Biochemist: The target is a cystatin domain-containing protein from Spirodela intermedia, and the binder is an 80-residue miniprotein.

Target: MTNINHRPLLFFLFLFGSVGSQSTIPGRFYPIEVVNDPHIQEIGEFAVSENNKQSGVQLVFIRVISGEKQVVAGINFRLVVEAKEGEAVHQYETLVYEQVWTGYRQLTSFTFKA

Starting binder: QNKNYIVDIEITEFIHMGKPTIQIEVYITDENGKETYHIYSAAYDNGLYYLQTEDDYYILKTKEEVFDKVDEFIEEILSQ

Folding the sequences together gives this model.
């Protein structure tokens, strides 16, 4: 444990740190406070649209109802979305990665929840 | 000003989305035993580092600048 006292600690770690290859992404998911934020809703709409393209189903996006974020040089969004299949409204859990500096988005999972 | 904080730092380097990536996880425990978690992550892409925080991102030229920027954030937290 280290008390920081006006000196850059991370500079020493940078010089002498070692790195292992990891298959899992470290970092916690934390709740999205303002789920109605237009950007969050846009991510949910992207997830439904991309899932339709990949699976050939015809879901109609309704809204994002809850979600979480994870920082990973970009953001992983883990969202619960409502979408219609025909007249039936269902909930789906989806994982979307976004890099805002490139505009890149990737649907990484989309699963029926309720 | 010189409160007794405990700072635990974990640095992980890996490939994410085909890019070299640095993840810096910071656990800070204050005098009252309250722990907070802070995460920073940078991808190296096209000669630049893109450092993502919870709310923003920063474009930096070197790995040293990434660590310097994170040090600035930590110092701000500790100065509360």

How do they fit together?

Structural biologist: The structures and outcomes here all come from computation, with nothing measured. The binder lays its sheet against the target's V71–I75 stretch, with target P26, Y30, Y97 and W101 around it. The binder's helix also meets target L10.

Biochemist: Does M17A+Q23I+I39W hurt or help binding in the first trial?

Structural biologist: It hurts badly, by prediction. Binder loop residue 17 gives up most of its contact with target Y97, and position 23 in strand 2 loses its hydrogen bonds to the target backbone. The tryptophan in strand 3 reaches target Y30 and I75, but the binder shifts, breaking its Y37 and S41 hydrogen bonds. No single mutation can be blamed.

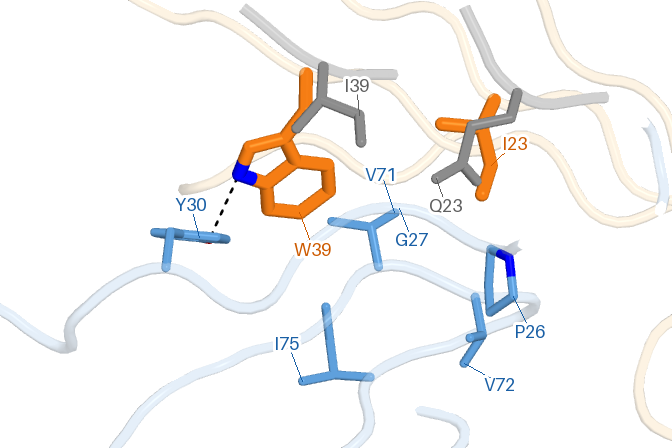
Q23I and I39W near target P26, Y30 and V71, with old side chains gray, new ones orange and target residues blue. These views use one predicted model apiece and draw its polar contacts as dashes; the description keeps to bonds found in a majority of the models.

Biochemist: Does I6T make the binder stickier?

Structural biologist: No, it is predicted to be about equally sticky. Although the pose moves, neither side chain at this strand 1 position holds steady contact with the target. The starting design remains the current lead.

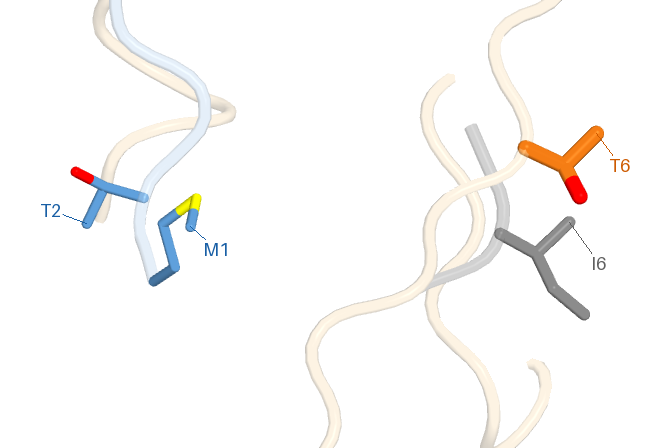
I6T with target M1 and T2.

Biochemist: Does I39A improve binding?

Structural biologist: Yes, the predicted gain is large. Alanine still touches target V71, while binder H16 gains hydrogen bonds to target V72 and Y97, and binder M17 reaches target Y104. A smaller side chain may let the sheet settle more favorably. This becomes the current lead.

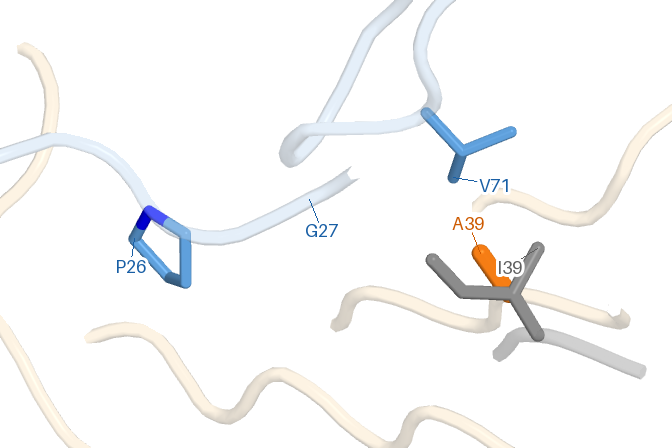
I39A beside target V71.

Biochemist: Tell me whether E25M+E54A+D71E hurts or helps.

Structural biologist: It hurts predicted binding severely. In a binder loop, alanine 54 keeps a backbone hydrogen bond to target K69 but loses the salt bridge and the contact with target Y30. Position 25 in strand 2 stays marginal, and E71 on the binder's helix leans on target R7 and L10. Losing the polar side chain at 54 is a plausible cause, though not isolated.

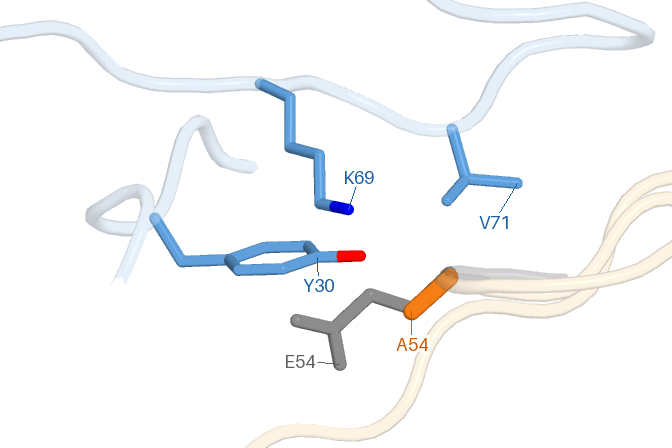
E54A near target Y30 and K69.

Biochemist: Is the binder stickier with Q23N?

Structural biologist: No, about the same in the model. The shorter amide hydrogen-bonds to the target backbone at P26 instead of V71, apparently an even trade. The current lead stays.

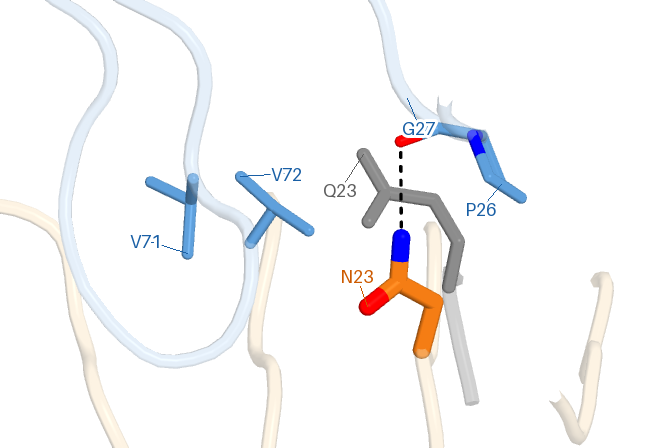
Q23N near target P26 and V71.

Biochemist: Does Y50L improve binding?

Structural biologist: No, predicted binding is much worse. Leucine in strand 4 still meets target W101, but binder Q52 loses that tryptophan and binder H16 loses its hydrogen bonds. A broad aromatic ring may support this arrangement better than a branched aliphatic chain.

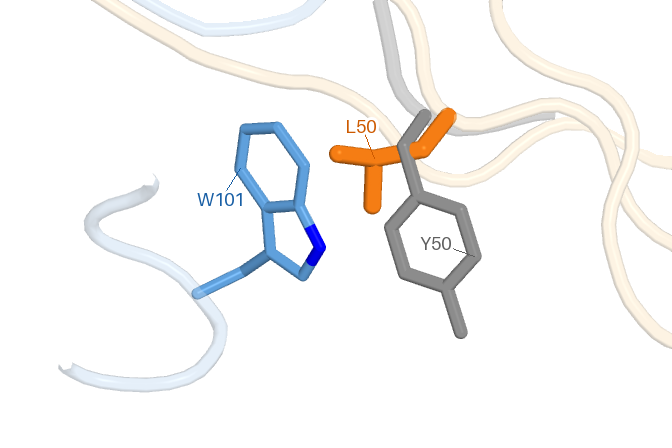
Y50L beside target W101.

Biochemist: Does H16F+Q23N+A43Q hurt or help?

Structural biologist: It is predicted to help, and all three carry forward. In strand 1, phenylalanine trades histidine's hydrogen bonds for wider nonpolar contact with target I25, V72, A73 and Y97. In strand 3, glutamine reaches farther than alanine, lying against target A73 and hydrogen-bonding to target Q99. Q23N makes the same swap that was neutral alone, so the gain probably involves one or both of the others.

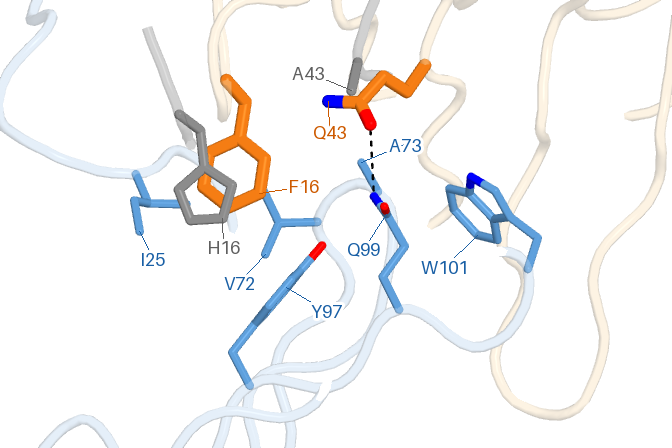
H16F and A43Q among target I25, V72, A73, Y97 and Q99.

Biochemist: Does Q52I make it stickier?

Structural biologist: No, far less sticky in the prediction. Glutamine in strand 4 spans target V71, G74, I75 and W101. Isoleucine meets only target A73 and G74, and the binder shifts. Despite the nonpolar surroundings, glutamine's length and flexibility seem to matter more than hydrophobicity.

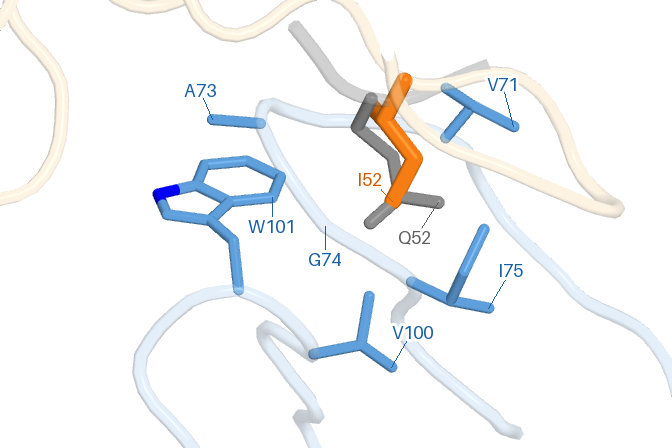
Q52I near target V71, G74, I75 and W101.

Biochemist: Does I6T+E54N improve binding?

Structural biologist: Yes, according to the model, and this becomes the current lead. Asparagine replaces the salt bridge with hydrogen bonds to target Y30 and K69, and adds a backbone bond to K69. Binder T6 only grazes target N3. Since I6T was neutral earlier, E54N is the likelier contributor, though it never appears alone.

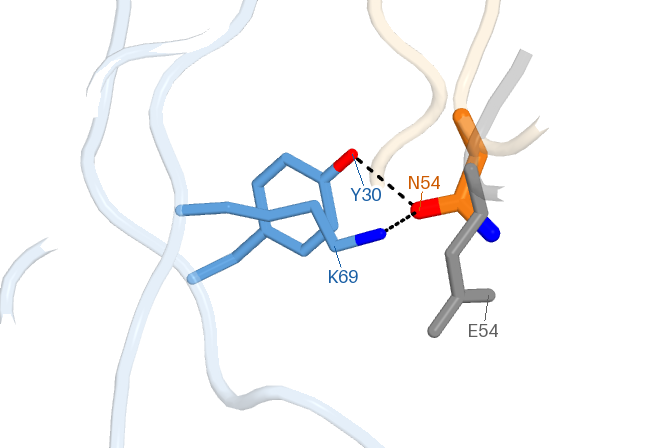
E54N with target Y30 and K69.

Biochemist: Would N4K+A39G+Q43A hurt or help?

Structural biologist: It is expected to hurt a great deal. Binder loop residue 4 loses its faint contacts, glycine 39 hardly reaches target V71, and alanine 43 cannot hydrogen-bond to target Q99. The pose shifts too. Glycine may also loosen the strand, but these effects cannot be separated.

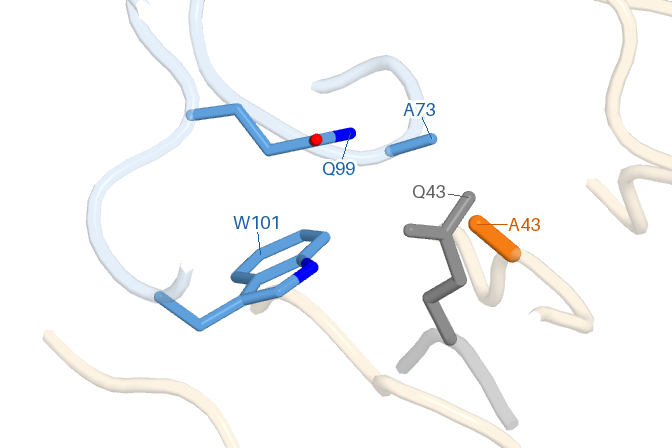
Q43A near target A73, Q99 and W101.

Biochemist: Is K3L+T53W+Y57W any stickier?

Structural biologist: No, it is modelled as much less sticky. Binder loop positions 3 and 53 lose their light contacts, while tryptophan 57 in strand 5 meets target V100 and W101 just as tyrosine does. Binder N54 loses its bonds to target K69, perhaps disturbed by its bulky new neighbor.

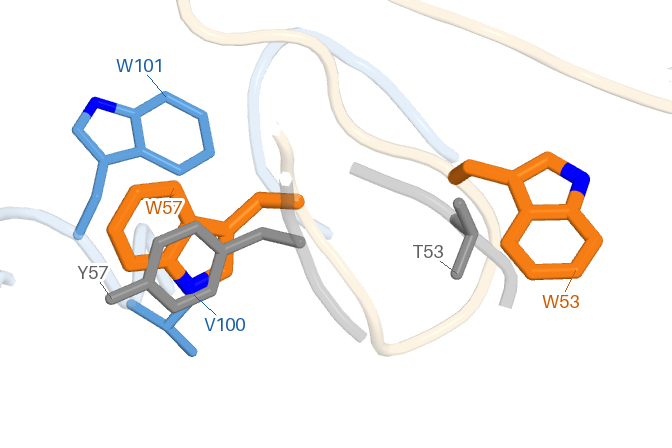
Y57W and T53W with target V100 and W101.

Biochemist: Does I11M+F16V+Q52N improve binding?

Structural biologist: No, it sharply worsens predicted binding. Valine 16 keeps only target A73 from phenylalanine's patch. Asparagine 52 hydrogen-bonds to the backbone of target G74 but no longer reaches V71 or I75. Methionine 11 in strand 1 merely brushes the target, and the pose moves. Either shortened side chain could be costly.

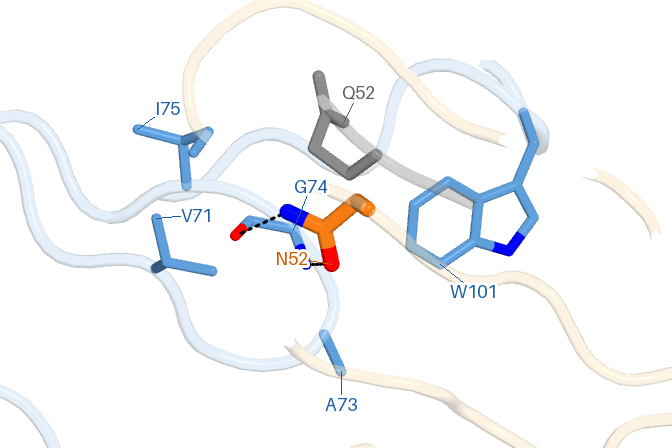
Q52N near target V71, G74, I75 and W101.

Biochemist: Tell me whether M17G hurts or helps.

Structural biologist: It hurts heavily in the model. Methionine lies against target Y97 and Y104, whereas glycine has no steady contact. The binder shifts, and its Q52 leaves target V71 and I75. Methionine's flexible, sulfur-containing chain suits aromatic rings and probably anchors this loop.

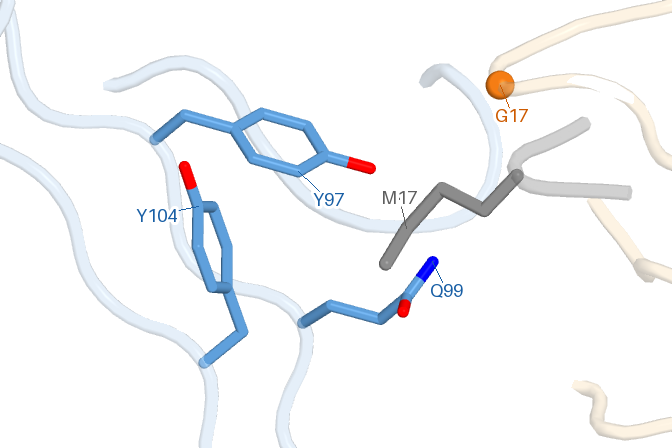
M17G near target Y97 and Y104.

Biochemist: Does F14Y+Q43R+Y57F make it stickier?

Structural biologist: No, predicted stickiness falls steeply. Tyrosine 14 in strand 1 keeps target P26 but loses V72, and arginine 43 loses the hydrogen bond to target Q99. Phenylalanine 57 retains tyrosine's contacts. That casts suspicion on the first two mutations without settling it.

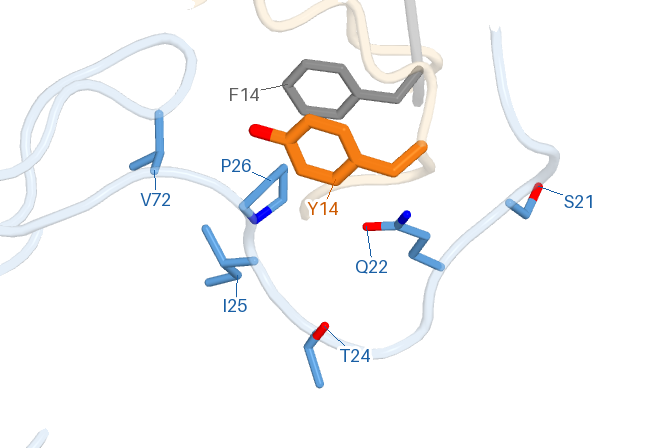
F14Y near target P26 and V72.

Biochemist: Does S41D+Q43N improve binding?

Structural biologist: No, the prediction is far worse. Aspartate in strand 3 adds a hydrogen bond to the backbone of target V72, but asparagine 43 no longer bonds to target Q99. The binder shifts, and its M17 leaves both target tyrosines. A charge beside this nonpolar loop may cost more than the extra bond repays.

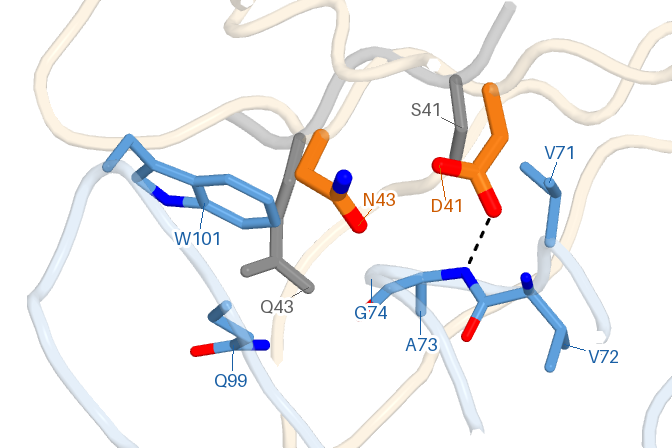
S41D and Q43N near target V72, A73 and Q99.

Biochemist: Does Q52H+K63R+F67M hurt or help?

Structural biologist: It hurts predicted binding greatly. Histidine 52 keeps target G74, I75 and W101 but loses V71, as does binder S41. Helix positions 63 and 67 have no steady target contact before or after, though they could affect the fold. These contacts only partly explain so large a drop.

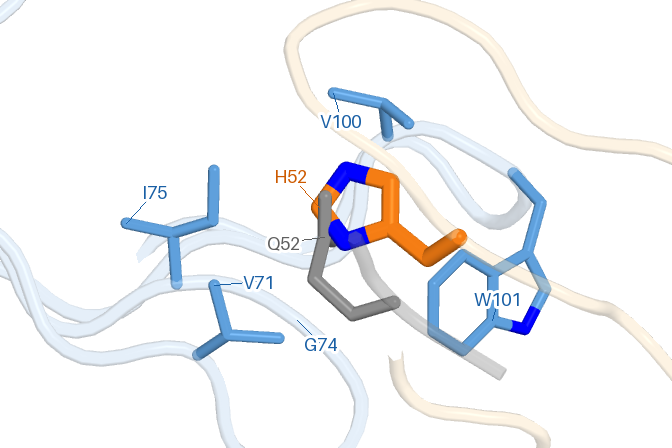
Q52H near target V71, I75 and W101.

Biochemist: Is the binder stickier with V7T+E13D+A39V?

Structural biologist: No, it is computed to be far less sticky. Strand 1 positions 7 and 13 have little or no target contact either way. Valine 39 touches target V71, as alanine does, but the pose shifts. Extra bulk there would fit the earlier isoleucine result, although threonine and aspartate might also weaken the strand.

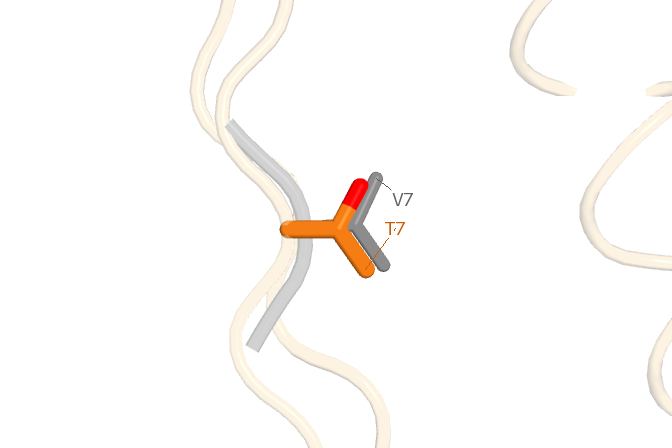
V7T, with the old binder laid onto the new pose and no target residue close enough to draw.

Biochemist: Does F16A+N54E improve binding?

Structural biologist: No, predicted binding is much poorer. Alanine 16 gives up the nonpolar patch, just skimming target A73. Glutamate 54 restores the salt bridge to target K69 but loses the hydrogen bond to target Y30, and the pose shifts. Both may contribute.

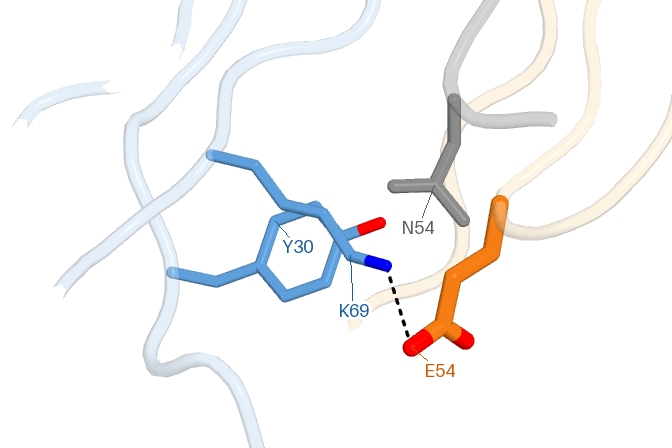
N54E with target Y30 and K69.

Biochemist: Which design comes out best overall?

Structural biologist: The one carrying I6T+H16F+Q23N+I39A+A43Q+E54N. Its predicted binding is far better than the starting design's, and its modelled interface is confident.

Final binder: QNKNYTVDIEITEFIFMGKPTINIEVYITDENGKETYHAYSAQYDNGLYYLQTNDDYYILKTKEEVFDKVDEFIEEILSQ

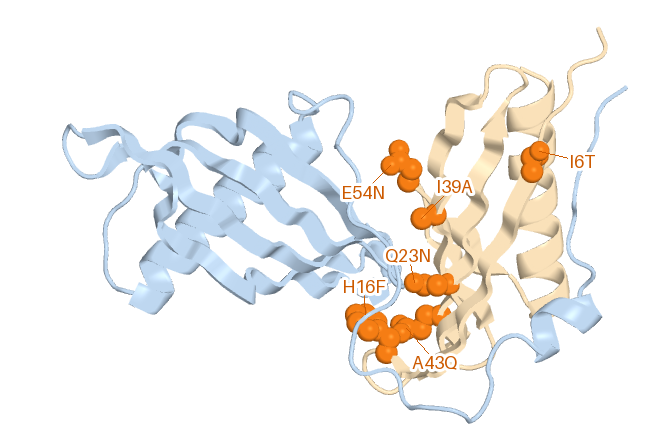
The final complex, with the target pale blue, the binder pale orange and the side chains that differ from the start as orange spheres.

Biochemist: So what does this target want from a binder?

Structural biologist: The predictions favor a sheet fitted around target V71–I75. Single mutations give the clearest evidence: a small alanine at binder position 39 against target V71, methionine at 17 against target Y97 and Y104, aromatic tyrosine at 50 beside target W101, and a long glutamine at 52 spanning target V71, I75 and W101.

Combined mutations suggest phenylalanines at binder 14 and 16 around target V72, a small neutral serine at 41, glutamine at 43 reaching target Q99, and asparagine at 54 linking target Y30 and K69. Either amide serves at 23.

The predictions disfavor bulk at binder 39, shrinking 16, 17 or 43, replacing 50 or 52 with a branched aliphatic residue, and possibly charge at 41. An added hydrogen bond or salt bridge does not guarantee better predicted binding, especially when the sheet moves and gives up contacts elsewhere.